# Nanobody swaps against a RidA family protein

The target is a RidA family protein from Actinomycetes: MNRFQQPEGLPPANGYSHVVSFSGTLVAVSGQIPMDANGQVVGADDPAEQIRQVFRNLGVALSAAGSDFTRIVKLTIYLTDMDDLSVFRKVRDEYLDPAAPPASSLIQVKGLVNPLFRVEIDALAVI

The starting nanobody, numbered sequentially like the target, is: DVQLQASGGGSVQAGGSLRLSCVASQNTSSFDLVGWYRQVPGSQRERVALIFLDVINYAGSVEGRFTISRDNAKNSIYLQMNNLKPEDSAVYYCRATYRGLYWGQGTQVTVSS

Predicted starting complex, target first:
């Protein structure tokens, strides 16, 4: 896996790599939502806790496939409120290494499956 | 706030062993992620070993030689380093994720050929 964080000719990246090249077994992780293993919503009024729970769920899913946080190639982040961007970046750095960030798309959406959800994240990774 | 105190570094000949310890200021059973990183001057910190919710992952360069463990009764995280090589020489840092990211102070490991 090779990370091209700031290739010449691209605008400044903030907390992601512009390009990641990889080989091996691809792992696709379904969009994770701020629910615990018992199906309970976590952090209904707390965006930071929602994002932490989503990262915990990503970690569990990756581990089931023999992968981990360091093997993430790309994240896609869906936020319902862009005021959560700074807290997303803070929590991301609690789980990921800022010196080796994945590729990233971050998108505001009108809503998620449950109106209590402020965040959903899917991932591509390798073993 | 979590405070982490790392110790157990030192000098050893190639093929030798060291055990690093990291004591947390609170119960480690609630931590989402614990682990060890290392850094050589002029390079970025690199992952050595991580525990995420009881799943353990090692860097390829240390797999089979290093063992990470956690003793929640002692609020401690350990790194047993066997069959040490000169390329393992670095400052070793423990880290924890628990409602924030926390790093311990570095402990120097020096492996002479």
């Amino acid at each position: 896996m090779n990370r091209f964080q700031q290739p010449e000719g691209l605008p400044p990246a903030n907390g992601y790599s512009h390009v990641v090249s990889f080989s091996g077994t691809l792992v696709a992780v379904s969009g994770q939502i701020p629910m615990d293993a018992n199906g309970q919503v976590v952090g209904a009024d707390d965006p930071a806790e929602q994002i932490r729970q989503v990262f915990r769920n990503l970690g569990v899913a990756l581990s089931a496939a023999g992968s981990d946080f360091t093997r993430i190639v790309k994240l896609t982040i869906y936020l319902t409120d862009m005021d959560d961007l700074s807290v997303f970046r803070k929590v991301r750095d609690e789980y990921l290494d800022p010196a080796a960030p994945p590729a990233s798309s971050l998108i505001q959406v009108k809503g998620l499956v449950n109106p209590l959800f402020r965040v959903e994240i899917d991932a591509l990774a390798v073993i | 706030d979590v405070q982490l105190q790392a110790s157990g570094g030192g000098s050893v000949q190639a093929g030798g062993s060291l055990r690093l310890s990291c004591v947390a200021s609170q119960n480690t059973s609630s931590f989402d992620l614990v682990g060890w990183y290392r850094q050589v001057p002029g390079s970025q910190r690199e992952r050595v070993a991580l525990i995420f919710l009881d799943v353990i992952n090692y860097a390829g360069s240390v797999e089979g030689r290093f063992t990470i463990s956690r003793d929640n009764a002692k609020n401690s995280i350990y790194l047993q380093m066997n069959n040490l090589k000169p390329e393992d020489s670095a400052v070793y840092y423990c880290r924890a994720t628990y409602r924030g990211l926390y790093w311990g102070q570095g402990t120097q490991v020096t492996v002479s050929s």

Every structure here is computed, and every effect on binding comes from a calculation rather than an experiment.

## 1. What does L33F do in CDR1?

This mutant comes out far behind the starting design in the prediction. The binder's Leu33 rests against target Phe69, but with phenylalanine no reliable pose emerges. The ring may be too bulky for that space.

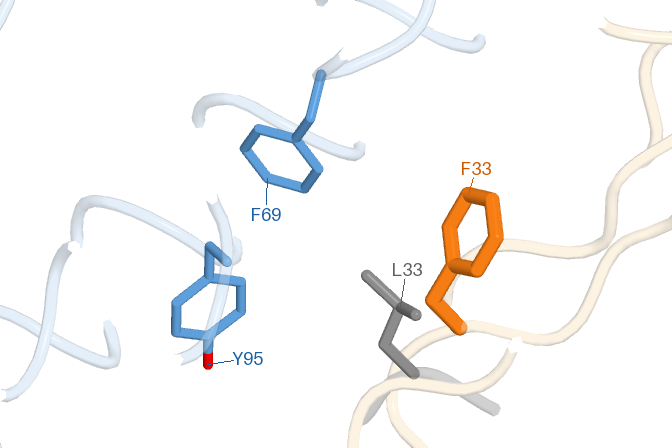
L33F beside target Phe69 and Tyr95, with the old side chain gray, the new one orange and target residues blue. Each close-up shows one of several predicted models, with close polar atoms joined by dashes; only those that persist from model to model count as bonds in the text.

## 2. How does G100R fare in CDR3?

The modelled interaction gets much weaker. The binder's Gly100 only grazes target Arg52 and Glu94, and the mutant has no dependable placement. Arginine might crowd the site or restrict a loop that needs glycine's flexibility.

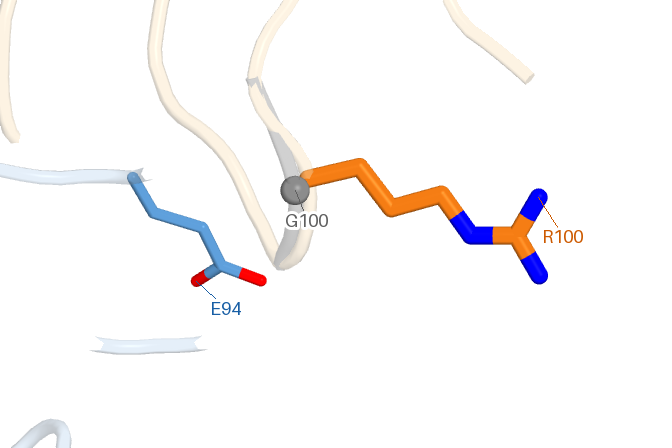
G100R near target Glu94, with the mutant laid onto the earlier pose.

## 3. What happens with D32Y+F52L?

The pair falls far behind in the prediction. The binder's Asp32 forms a salt bridge with target Arg56 and a hydrogen bond to target Tyr95, while its Phe52 lies against the helix bearing Arg56. With both replaced, the pose is uncertain, and this mutant alone cannot show which swap is responsible.

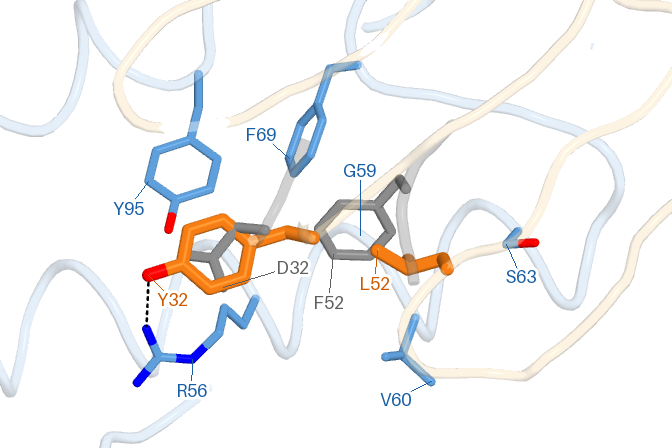
D32Y+F52L with target Arg56, Gly59, Val60, Ser63, Phe69 and Tyr95.

## 4. And F52L by itself?

The modelled interaction gets stronger, making this mutant the incumbent, the design to beat. In CDR2, Phe52 touches target Arg56, Gly59, Val60 and Phe69; leucine keeps just Gly59 and Val60, and the pose shifts. The binder's Leu53 now meets Arg56, and its framework residues Tyr37 and Arg47 hydrogen-bond to target Asp68 and the Gly66 backbone, respectively. Some packing on target Ser63 and Glu94 is lost.

The smaller side chain seems to let the nanobody settle more favorably. This also implicates D32Y in the previous result.

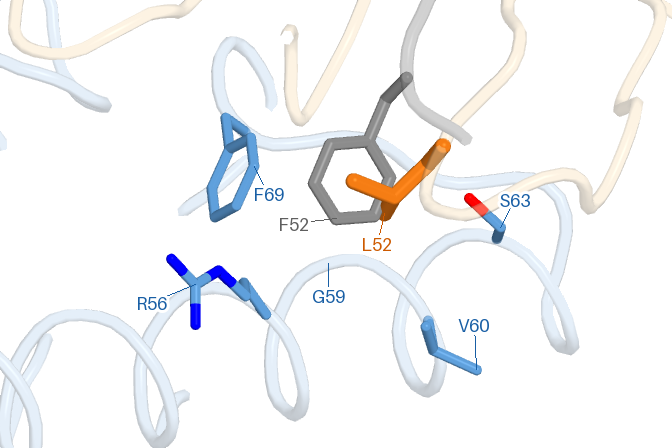
F52L with target Arg56, Gly59, Val60, Ser63 and Phe69.

## 5. What does V55R do in CDR2?

It lands far behind the incumbent in the prediction. The binder's Val55 has no steady partner, whereas arginine reaches target Ser63, Gly66 and Ser67, hydrogen-bonding to the Ser67 backbone. However, the pose shifts: binder Leu33 leaves target Phe69, and binder Tyr37 loses target Asp68 and Thr70. In this setting, the new contacts apparently fail to repay those losses.

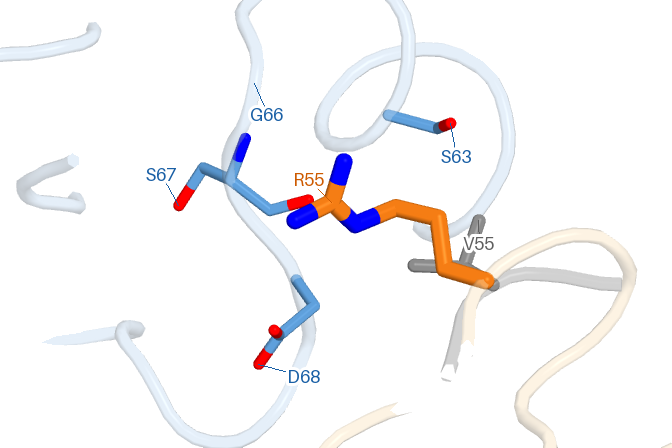
V55R near target Ser63, Gly66, Ser67 and Asp68, with the old binder laid onto the new pose.

## 6. How does R95W turn out in CDR3?

The modelled interaction becomes far weaker. The binder's Arg95 donates a hydrogen bond to the backbone of target Tyr95, and the tryptophan mutant cannot be placed with confidence. A broad, rigid ring may fit poorly where a flexible chain sat.

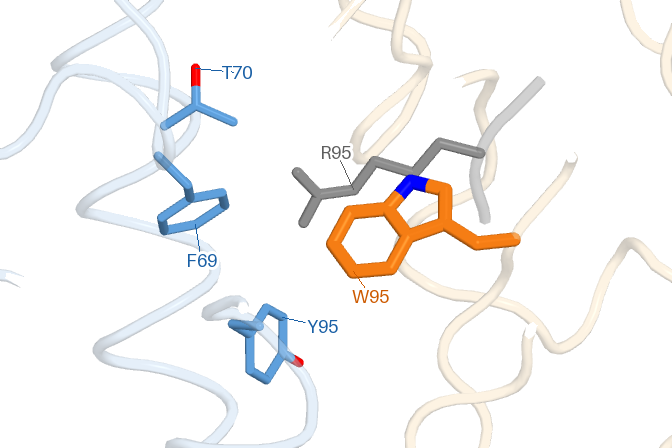
R95W with target Phe69, Thr70 and Tyr95.

## 7. What comes of T97I?

This mutant comes out ahead in the prediction and becomes the incumbent. In CDR3, Thr97 hydrogen-bonds to the backbone of target Glu94 and touches target Tyr95. Isoleucine gives up that bond but nestles against both Tyr95 and Phe69 of the target. Elsewhere, binder Arg47 gains packing on target Gly66, and binder Arg95 loses its backbone hydrogen bond. Isoleucine keeps threonine's branched shape while adding nonpolar surface, which plausibly suits these aromatic neighbors.

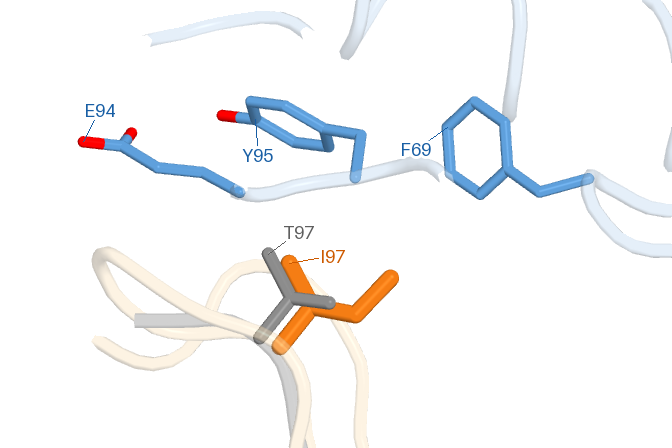
T97I with target Phe69, Glu94 and Tyr95.

## 8. What about I97E at the same position?

The modelled interaction weakens sharply. The binder's Ile97 sits against target Phe69 and Tyr95, while glutamate yields no trustworthy pose. Burying a negative charge beside those rings, near target Glu94, is probably costly.

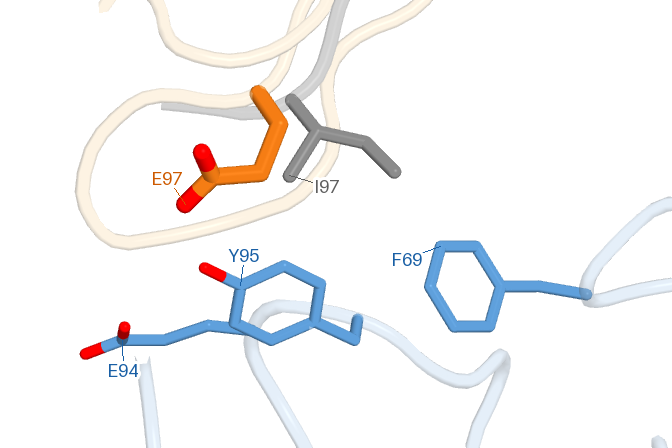
I97E with target Phe69, Glu94 and Tyr95.

## 9. How does L101T compare?

It comes out behind in the prediction. In CDR3, Leu101 lies along target Tyr95, Leu96 and Asp97; threonine instead makes a backbone-to-backbone hydrogen bond with target Glu94. The salt bridge from binder Arg47 to target Asp68 also disappears, as does the bond from binder Asn57 to the target's Ser63 backbone. Leucine's nonpolar reach seems more valuable than the new bond.

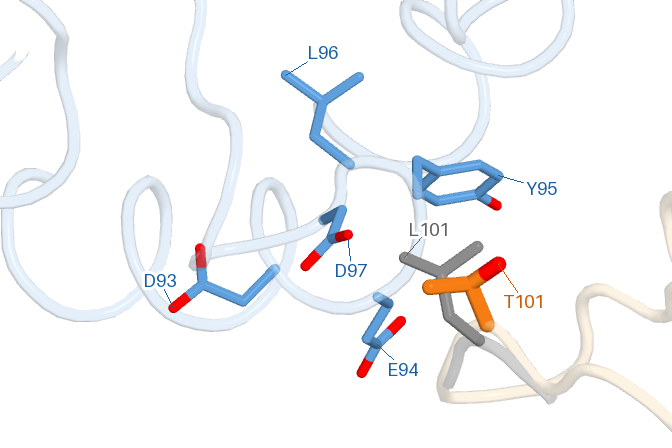
L101T beside the target stretch from Asp93 to Asp97.

## 10. What is the effect of R99A?

The result is a much weaker modelled interaction. In CDR3, Arg99 forms a salt bridge with target Glu49 and leans on target Arg52 and Glu94. Alanine merely brushes Glu94. The bridge and packing apparently outweigh any repulsion from the like-charged Arg52.

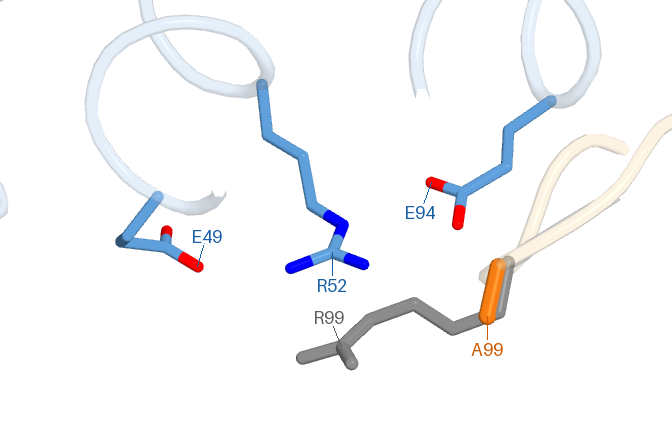
R99A with target Glu49, Arg52 and Glu94.

## 11. Where does I97M land?

It lands far behind in the prediction. Methionine is nonpolar too, yet the fit of binder Ile97 against target Phe69 and Tyr95 gives way to an uncertain pose. Shape therefore seems to matter, with a compact, branched side chain preferred over a long, flexible one.

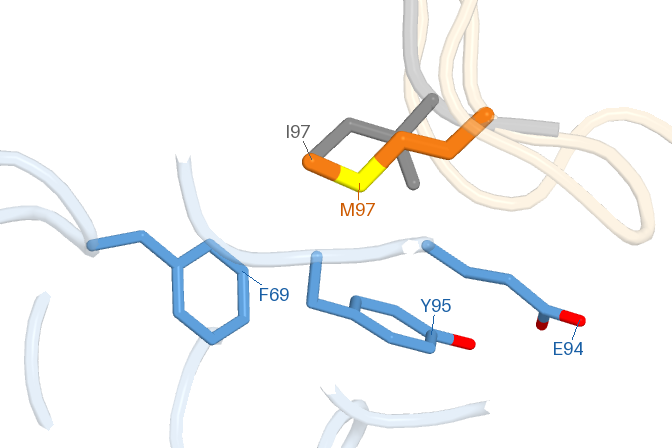
I97M with target Phe69, Glu94 and Tyr95.

## 12. What does D32W+L53F do?

The modelled interaction gets far weaker. The binder's Asp32 and Leu53 both meet target Arg56, and with aromatic rings in their places no convincing pose appears. The lost charge pairing, the added bulk or both could be responsible.

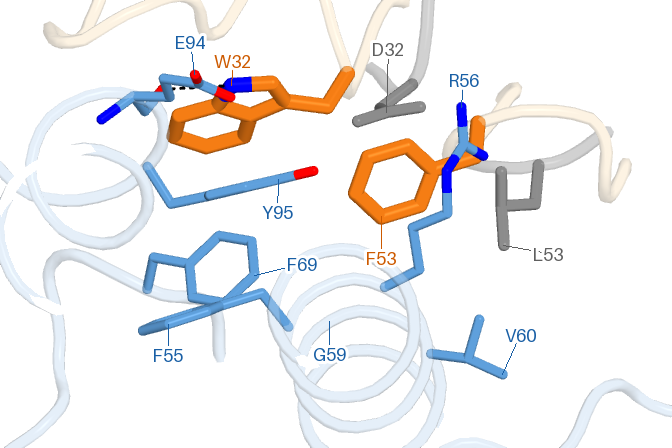
D32W+L53F with target Arg56, Phe69, Tyr95 and their neighbors.

## 13. How does D32Q fare?

The prediction puts it far behind, with no secure pose. Glutamine can hydrogen-bond, but it is longer than the binder's Asp32 and cannot form its salt bridge to target Arg56. Together with the tyrosine and tryptophan mutants, this suggests a need for a short, acidic side chain.

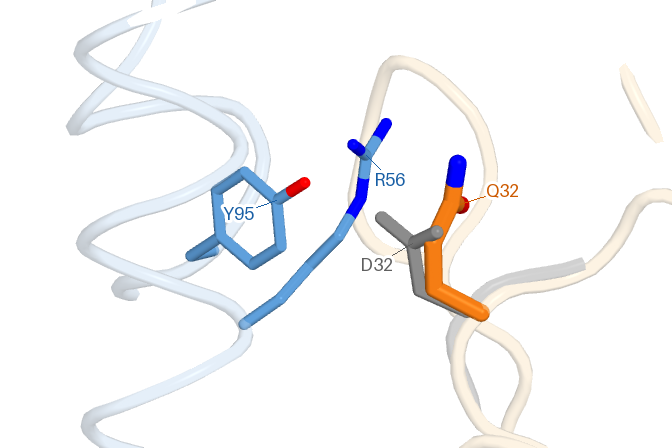
D32Q near target Arg56 and Tyr95, with the mutant laid onto the earlier pose.

## 14. What follows from L33A+I97L?

The modelled interaction weakens greatly, and the placement becomes unreliable. The binder's Leu33 and Ile97 both touch target Phe69. Shortening one and moving the branch of the other may disrupt that packing, though their effects cannot be separated.

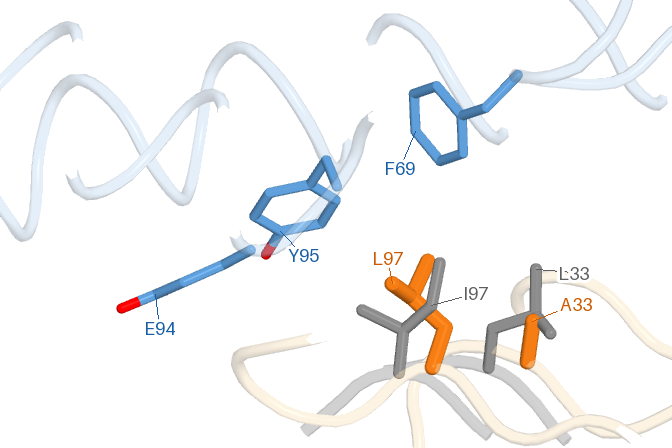
L33A+I97L with target Phe69, Glu94 and Tyr95.

## 15. What about L33I+R95M?

This pair trails far behind in the prediction. Isoleucine still touches target Phe69, as binder Leu33 does. The binder's Arg95 only skims target Thr70 and Tyr95, and methionine finds no lasting partner. Binder Leu101 also slips off target Leu96. These modest changes do not explain so large a drop.

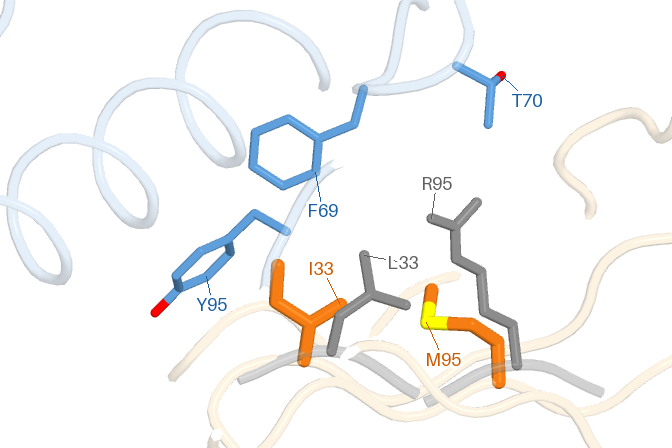
L33I+R95M with target Phe69, Thr70 and Tyr95.

## 16. What happens with V55R+N57S?

The modelled interaction gets stronger, and this mutant takes over as the incumbent. The binder's Val55 has no steady contact, while Arg55 lies against target Val60. Binder Asn57 touches target Ser63 and bonds to its backbone; the shorter Ser57 also hydrogen-bonds to Ser63.

Earlier, V55R alone reached toward target Ser67 and fell far behind. Serine may let the arginine settle differently, but T97I has also arrived since then and N57S is never tested alone, so neither swap can take the credit.

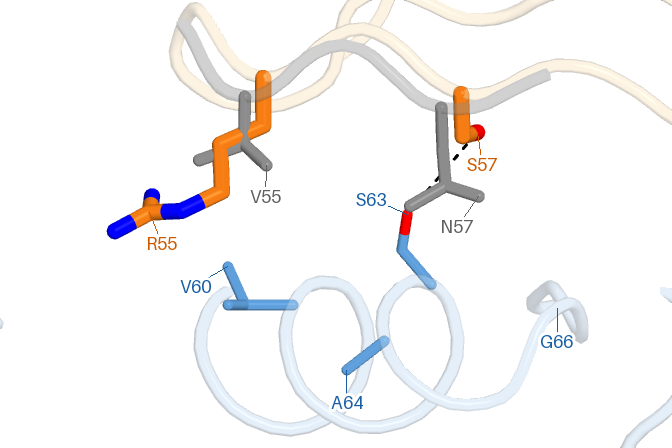
V55R+N57S with target Val60, Ser63, Ala64 and Gly66.

## 17. How does L101E turn out?

It comes out far behind in the prediction. The binder's Leu101 rests on target Tyr95 and Leu96, whereas glutamate leaves the pose unresolved. The target's acidic Asp93, Glu94 and Asp97 may repel it, and, as with threonine, a nonpolar side chain is lost.

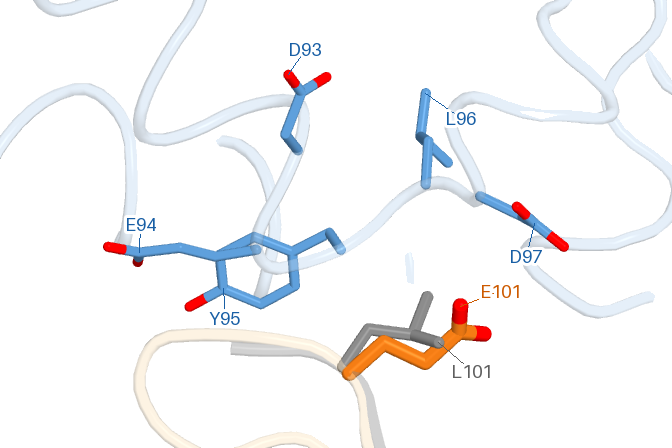
L101E beside target Asp93 through Asp97, with the mutant laid onto the earlier pose.

## Which design stands best overall?

The incumbent carrying F52L+V55R+N57S+T97I comes out far ahead of the start in the prediction, with a confidently modelled interface.

Its sequence is: DVQLQASGGGSVQAGGSLRLSCVASQNTSSFDLVGWYRQVPGSQRERVALILLDRISYAGSVEGRFTISRDNAKNSIYLQMNNLKPEDSAVYYCRAIYRGLYWGQGTQVTVSS

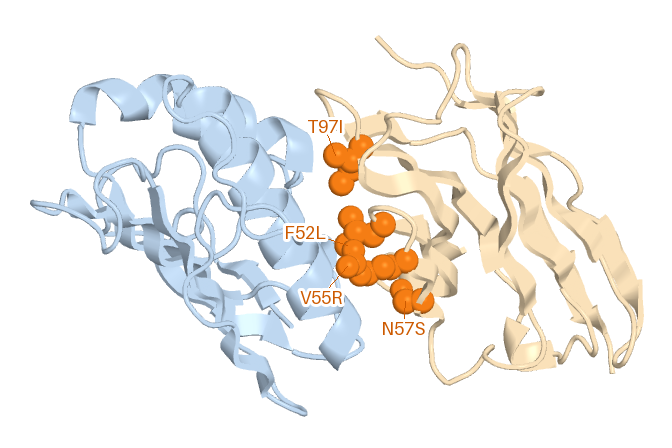
The final complex, with the target pale blue, the binder pale orange and side chains that differ from the start as orange spheres.

## What does this target want from a binder?

The predictions favor closely fitted aliphatic side chains: binder Leu33 and Ile97 on target Phe69, Ile97 and Leu101 on target Tyr95, and Leu52 on target Gly59 and Val60. They also favor complementary charges, with binder Asp32 facing target Arg56 and binder Arg99 facing target Glu49.

In the best model, framework Tyr37 and Arg47 hold target Asp68, and binder Leu53 meets target Arg56, though none is tested alone. Binder Arg55 and Ser57, on target Val60 and Ser63, are supported only as a pair.

On the binder, the predictions argue against aromatic rings at 33, 52 and 95, arginine at 100, glutamate or methionine at 97, polar or acidic residues at 101, and losing the charge at 32 or 99.